The target was omega-amidase from Pleocyemata: MASKLRLALIQMSVGDNKAKNIARAVQLIREAAGGGAQLVALPECFNSPYGTNYFHQYAETIPGESTEALSTVAKKFGLYIVGGSIPERDEDKVYNTCTVWGPQGDMIAKYRKYSLHRATIPNSSHTTLTEYLHSSIYVAVVRS

The starting binder was a nanobody, numbered sequentially along its chain like the target: EVQLVESGGGLVQAGGSLRLSCVASGIDLEDSLNAWYRQPPGNERDWVATIRDDKPVYADSVKGRFTVSRDNAKNTLYLQMNSLEPEDTATYYCWDILEEIWGQGTLVTVSS

Co-folded model of the target and the binder:
């Protein structure tokens, strides 16, 4: 007998203040958990404006500001979180990086799609098989 | 009502140390993510450090100089700042992500 999965797909407006973007994402995740979601998915670049002009301004390390927030809410509410993506700084390079979080707050997957200065192409040569998986995940759910 | 109150800021010479405190009421800090941010004059707030389950994470600019800690019995978040530089001059805020609340801040001025 197949088990049911309660899925929330988050769509959110993204402003120019990273801390406010993170707080909004956390609020929406909390609302989804209150509605019984077991898996929550965030959009690409949920913490920063999308575009090559912003990549170095908003980039952060992993672990860092955004990913610690995702880990915390995943553990607090016992959720799986597909963390959309964020600009990740690693030395002098910036990547468009997806993280996936388990209900114990552990990072169960980390995936660098592409360098963000090439962000108009969501896939990369590093990720051909998992690009296939990415394309199957997102159904827009508007939440305010 | 949930409140976060920072204290411990002041004027210090470069190379010196300061310890900031953030006392919480109305929530248990242990049950949330606690962070320090700072806002240099005329600039946006920058992340400094986060602590969760006694595991701290630091911004690169403060790693090795700053230490975040939490005393759960006193419901207080601390930031120990060593080897201070003029670039550390800012208003320091504590933040609780789950309540989405900031403290009012404490000013740190590092003179050269």
């Amino acid at each position: 007998m197949a088990s049911k999965l309660r899925l929330a797909l988050i769509q959110m407006s993204v402003g120019d203040n990273k801390a406010k973007n993170i707080a909004r994402a956390v609020q929406l995740i909390r609302e989804a958990a209150g509605g019984g979601a077991q898996l929550v998915a965030l959009p690409e670049c949920f913490n920063s404006p999308y575009g090559t002009n912003y990549f170095h301004q908003y980039a952060e390390t992993i672990p860092g500001e955004s990913t610690e927030a995702l880990s915390t809410v995943a553990k607090k509410f016992g959720l799986y979180i597909v963390g959309g993506s964020i600009p990740e700084r690693d030395e002098d390079k910036v990547y468009n990086t997806c993280t996936v979080w388990g209900p114990q707050g552990d990072m169960i997957a980390k995936y660098r799609k592409y360098s963000l200065h090439r962000a108009t192409i969501p896939n990369s040569s590093h990720t051909t098989l998992t690009e296939y998986l990415h394309s199957s995940i997102y159904v827009a759910v508007v939440r305010s | 009502e949930v409140q976060l109150v920072e204290s411990g800021g002041g004027l210090v010479q470069a190379g010196g140390s300061l310890r900031l405190s953030c006392v919480a009421s109305g929530i248990d800090l242990e049950d949330s993510l606690n962070a320090w941010y700072r806002q240099p004059p005329g600039n946006e707030r920058d992340w400094v450090a986060t602590i969760r389950d006694d595991k701290p994470v630091y911004a690169d600019s403060v790693k090795g100089r700053f230490t975040v800690s939490r005393d759960n019995a006193k419901n207080t978040l601390y930031l120990q700042m060593n080897s201070l530089e003029p670039e550390d001059t800012a208003t320091y805020y504590c933040w609780d992500i789950l309540e989405e609340i900031w403290g009012q801040g404490t000013l740190v001025t590092v003179s050269s």

All structures described here, and every gain, loss or tie in binding, were computed rather than measured.

## Variant 1: Leu98Gly

Binder Leu98, in CDR3, rested against target Lys76, and its backbone hydrogen-bonded to target Arg30. With the starting design as the incumbent, Leu98Gly lowered predicted affinity. Glycine kept the backbone bond but lost Lys76, and binder Arg52 lost contact with target Thr72. The side chain at 98 therefore seemed to contribute packing that the backbone could not supply.

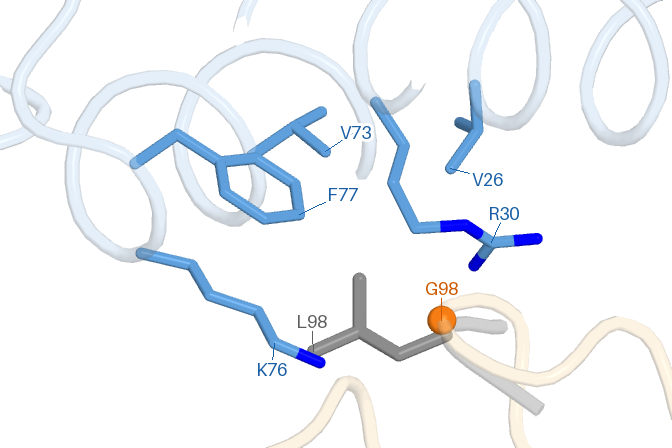
Leu98Gly near target Val26, Arg30 and Lys76, with the old side chain gray, the new one orange and target residues blue. Dashes in these pictures mark polar contacts in a single prediction; only those that persist from model to model count as bonds in the text.

## Variant 2: Asp31Asn

Binder Asp31, in CDR1, only grazed target Lys76. After Asp31Asn, predicted binding stayed put. The asparagine made no lasting contact with the target, suggesting that the charge at this peripheral position mattered little.

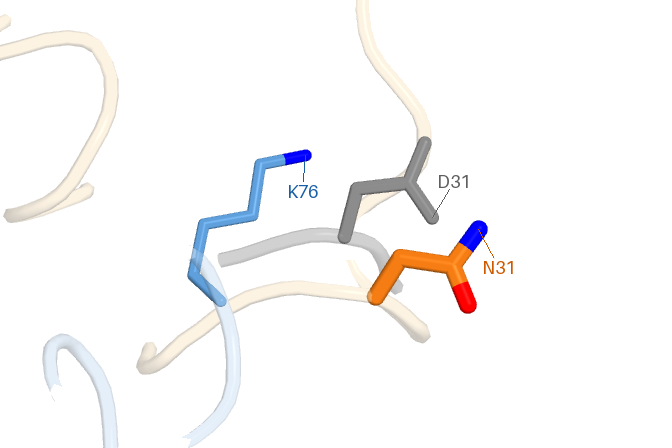
Asp31Asn beside target Lys76.

## Variant 3: Val57Asp

Binder Val57, in CDR2, lay against target Pro63 and Glu68. The Val57Asp variant was predicted to be far looser than the incumbent. No reliable bound arrangement emerged. A carboxylate here would probably be repelled by Glu68 and offer little nonpolar surface to the proline ring.

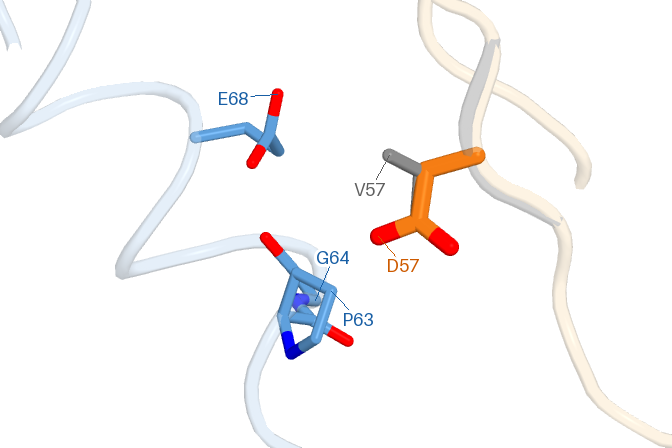
Val57Asp laid onto the incumbent's pose, near target Pro63, Gly64 and Glu68.

## Variant 4: Arg52Tyr

Binder Arg52, in CDR2, formed a salt bridge with target Glu68, hydrogen-bonded to Ser71 and touched Thr72. For Arg52Tyr, the computed verdict was worse.

Tyrosine lay against target Glu68 and Thr72 and hydrogen-bonded to the backbone of Ala69, while the backbone of binder Asp31 gained a bond to target Lys76. However, binder Leu33 and Thr50 lost target Glu68, and binder Val57 lost target Pro63. The rigid ring may have disturbed its neighbors' fit.

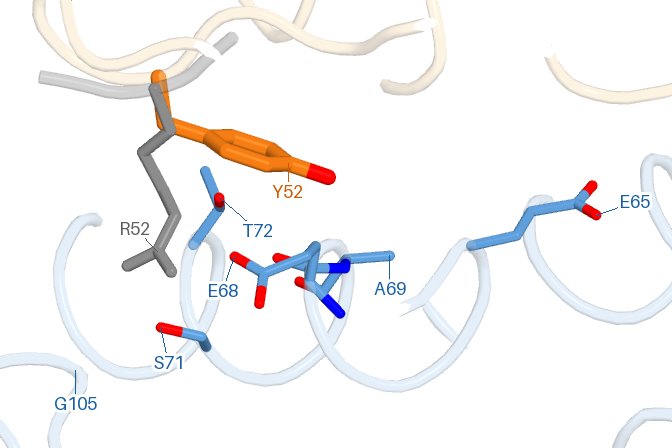
Arg52Tyr among target Glu68, Ala69, Ser71 and Thr72.

## Variant 5: Leu33Ile

Binder Leu33, in CDR1, sat against Glu68 and Thr72 on a target helix. Relative to the incumbent, Leu33Ile reduced modelled affinity. Isoleucine kept Thr72 but exchanged Glu68 for Ala69, and the salt bridge from binder Glu100 to target Arg30 disappeared. The two isomers are similarly hydrophobic, so the placement of their bulk was the likelier cause.

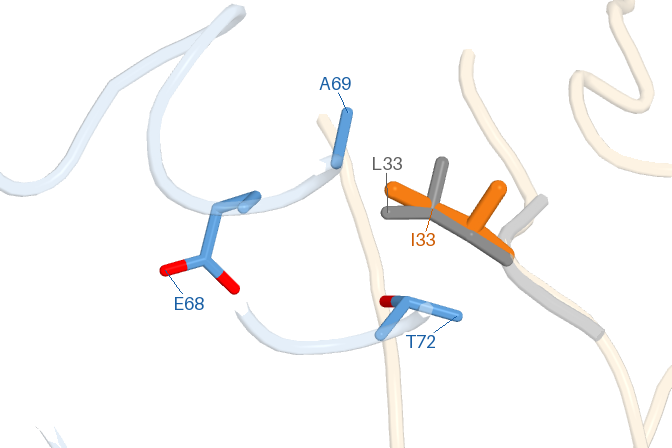
Leu33Ile beside target Glu68, Ala69 and Thr72.

## Variant 6: Val57Asn

Val57Asn put a neutral amide in place of the binder valine that touched target Pro63 and Glu68. Predicted binding went down. Asparagine hydrogen-bonded to Glu68 but gave up the valine's packing. Its smaller penalty compared with aspartate suggested that losing nonpolar contact was costly and that negative charge added to the cost.

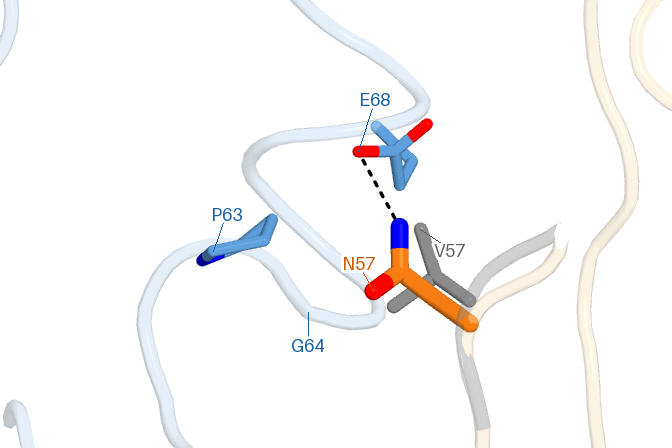
Val57Asn near target Pro63, Gly64 and Glu68.

## Variant 7: Thr50Glu

Binder Thr50, in CDR2, nestled against target Glu68. Thr50Glu was expected to bind much more loosely than the incumbent. The model found no trustworthy placement for the binder. The longer, acidic side chain would probably have crowded the site and approached the like charges of target Glu65 and Glu68.

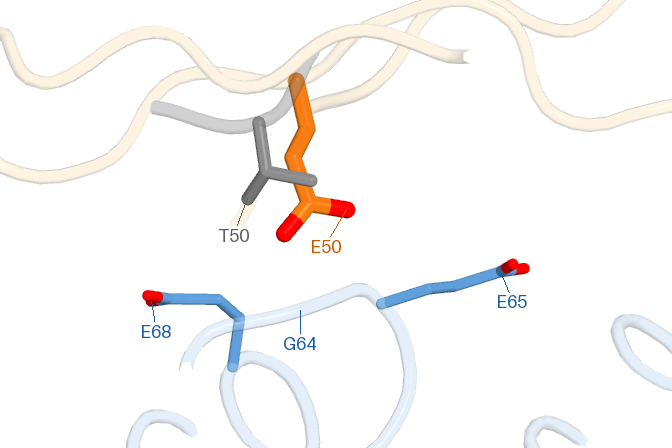
Thr50Glu with target Gly64, Glu65 and Glu68.

## Variant 8: Leu33Val

Leu33Val shortened the binder side chain that met target Glu68 and Thr72. The prediction was essentially no difference, and the incumbent stayed. Valine retained only Thr72. Since valine, like isoleucine, branches at the beta carbon and missed Glu68, neither feature alone explained isoleucine's penalty. Its extra carbon may simply have fitted awkwardly.

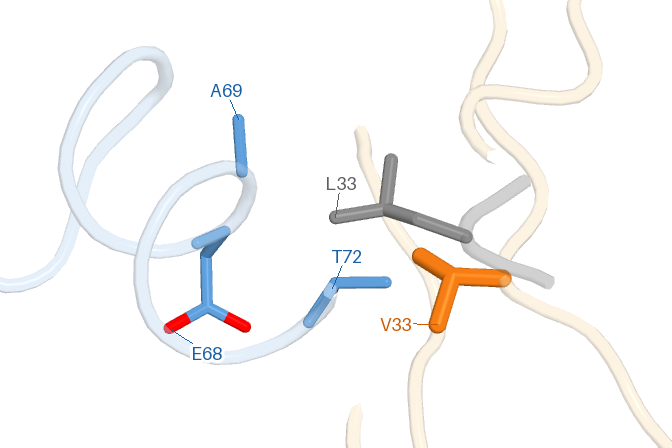
Leu33Val beside target Glu68, Ala69 and Thr72.

## Variant 9: Ile97Arg

Binder Ile97, in CDR3, touched target Val26 and Ala69, both on helices. Against the incumbent, Ile97Arg sharply lowered predicted affinity. The complex had no dependable modelled structure. Arginine was probably too long for this nonpolar site, where its charge would also be costly to bury.

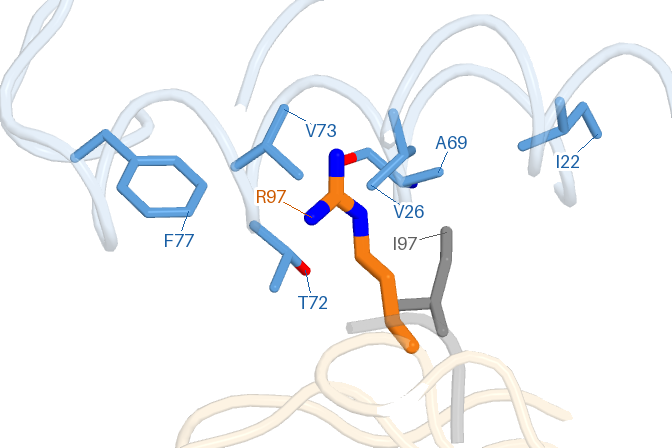
Ile97Arg laid onto the incumbent's pose, among target Ile22, Val26, Ala69 and Val73.

## Variant 10: Ile97Met

Ile97Met placed an unbranched hydrophobic chain where the binder's isoleucine met target Val26 and Ala69. Computed binding fell. Methionine kept both partners and also reached target Thr72 and Val73, so wider contact did not mean a better fit. Its length, or the cost of immobilizing a flexible chain, may have outweighed the added surface.

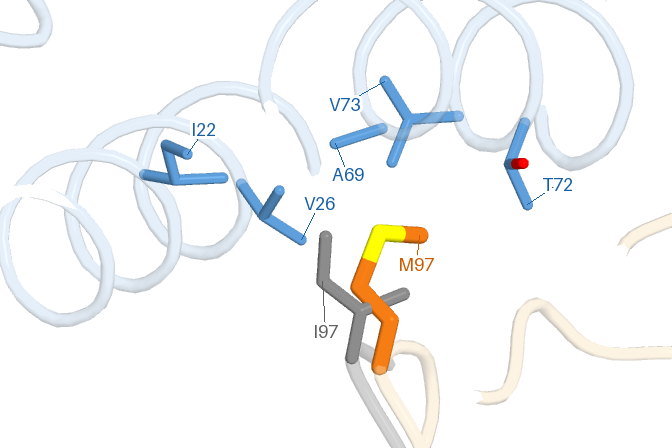
Ile97Met among target Val26, Ala69, Thr72 and Val73.

## Variant 11: Arg52Thr

Arg52Thr replaced the binder arginine that engaged target Glu68, Ser71 and Thr72. The variant was predicted to be about level with the incumbent and was not retained.

Threonine touched only Thr72. The backbone of binder Asp31 gained a hydrogen bond to target Lys76, while binder Thr50 lost target Glu68 and binder Glu100 lost its salt bridge to target Arg30. Arginine's polar bonds thus appeared dispensable, which pointed to bulk as the source of tyrosine's penalty.

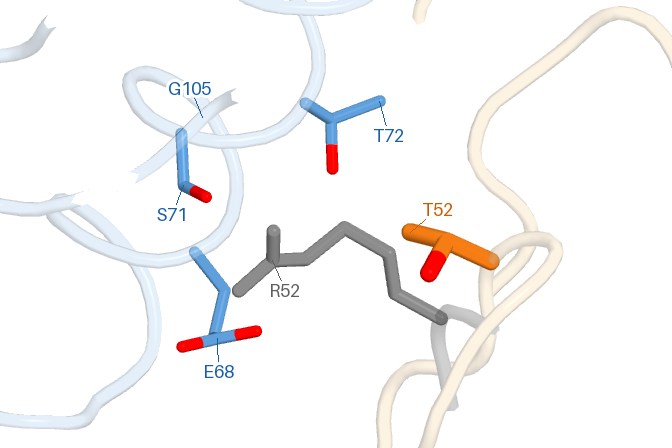
Arg52Thr near target Glu68, Ser71 and Thr72.

## Variant 12: Leu98Phe

Leu98Phe enlarged the binder residue that leaned on target Lys76 and bonded through its backbone to Arg30. The computed verdict was better, and this variant became the incumbent.

Phenylalanine contacted target Val26, Arg30, Thr72 and Lys76, with backbone hydrogen bonds to Gln27 and Arg30. Binder Glu100 lost its salt bridge to that arginine. The order of glycine, leucine and phenylalanine suggested that this position rewarded nonpolar surface spanning the two helices.

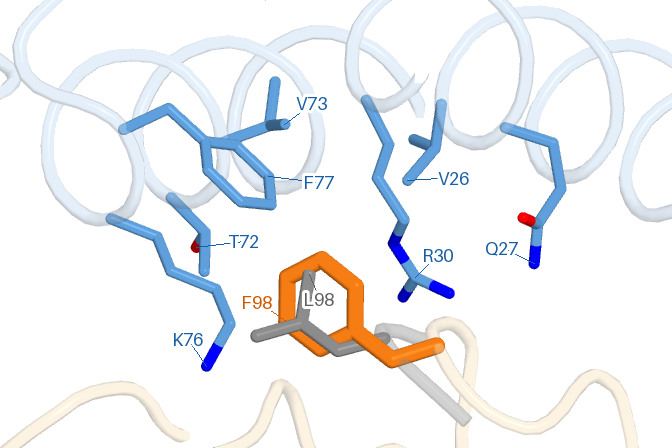
Leu98Phe among target Val26, Gln27, Arg30, Thr72 and Lys76.

## Variant 13: Glu100Asp

In the incumbent carrying Phe98, binder Glu100 of CDR3 lay against target Ala23. From that baseline, Glu100Asp raised predicted affinity and was carried forward. Aspartate touched the same alanine, so the contacts did not explain the gain. With the salt bridge already gone, a shorter, less mobile side chain may have been easier to accommodate.

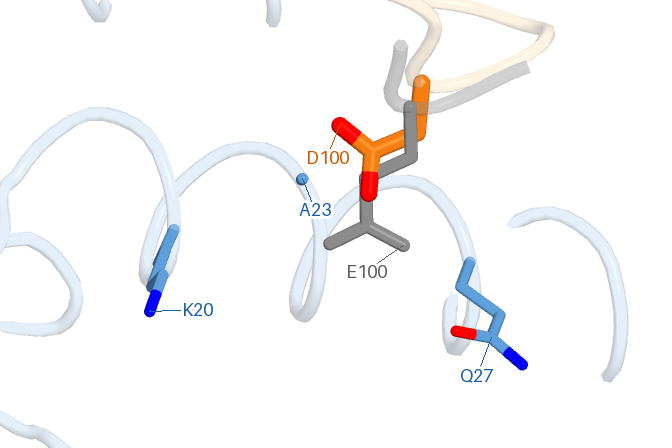
Glu100Asp near target Lys20, Ala23 and Gln27.

## Variant 14: Ile97Leu

Binder Ile97 still touched target Val26 and Ala69 in the incumbent with Phe98 and Asp100. With Ile97Leu, modelled binding went up, and the replacement was kept. Leucine had the same partners, leaving the gain unexplained by contacts alone. Moving the branch one carbon outward plausibly improved the fit without adding volume.

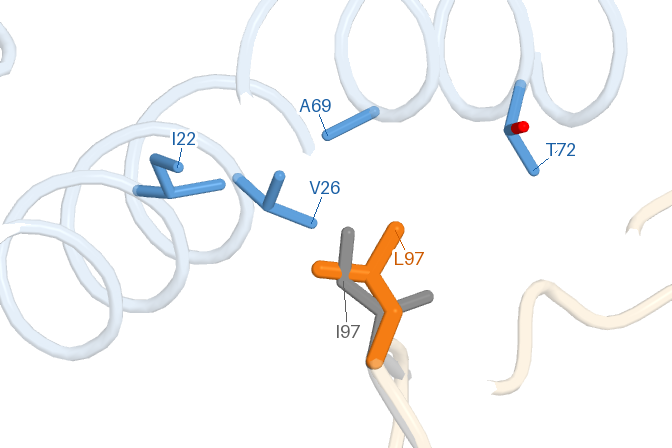
Ile97Leu among target Ile22, Val26, Ala69 and Thr72.

## Variant 15: Leu97Phe

Leu97Phe introduced a ring where the binder's leucine met target Val26 and Ala69. The variant was predicted to be far looser than the incumbent. No credible docked structure was obtained. Unlike neighboring position 98, this site apparently lacked room for an aromatic side chain.

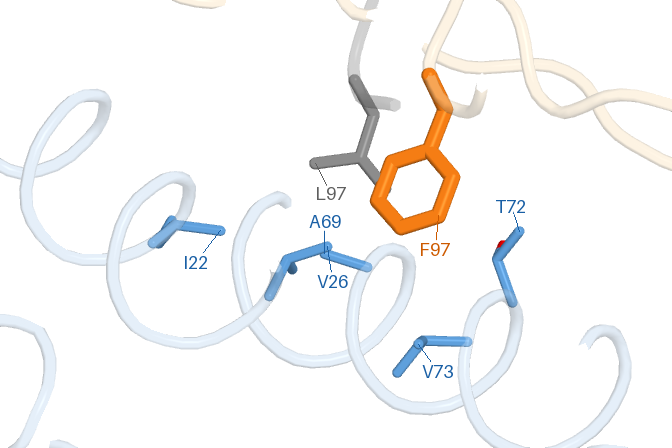
Leu97Phe among target Ile22, Val26, Ala69, Thr72 and Val73.

## The resulting design

The best design carried Ile97Leu + Leu98Phe + Glu100Asp: EVQLVESGGGLVQAGGSLRLSCVASGIDLEDSLNAWYRQPPGNERDWVATIRDDKPVYADSVKGRFTVSRDNAKNTLYLQMNSLEPEDTATYYCWDLFEDIWGQGTLVTVSS

It was predicted to bind far better than the starting design, and its interface was modelled with confidence.

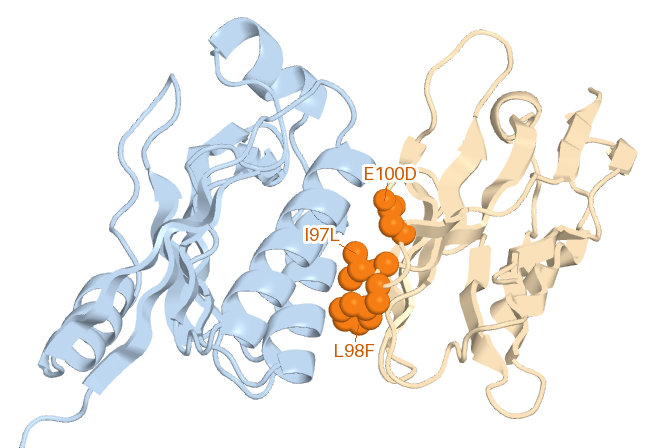
The whole final complex, with the target pale blue, the binder pale orange and the side chains that differed from the start as orange spheres.

## What the target favored

The predictions favored closely fitted hydrophobic side chains in CDR3. Binder position 97, against target Val26 and Ala69, did best with compact, branched leucine, while methionine and especially arginine or phenylalanine fared poorly. Position 98 favored phenylalanine, which in the final model met target Val26, Thr72, Val73 and Lys76 and kept its backbone bond to Arg30. With Phe98 present, aspartate was preferred to glutamate at 100, beside target Ala23.

Around target Glu68, the predictions favored nonpolar valine at binder position 57 and small, uncharged threonine at 50. Position 33 accepted leucine or valine, and 52 accepted arginine or threonine. Other contacts were never varied: binder Tyr37 with target Ala19 and Glu65, binder Trp47 with target Gly64 and Glu65, binder Trp102 with target Ala19, and the salt bridge from binder Asp53 to target Lys75.

The predictions weighed most heavily against acidic side chains at binder positions 50 and 57, near Glu68, and against charge or excess bulk at 97. Glycine at 98, tyrosine at 52, isoleucine at 33 and asparagine at 57 were also disfavored.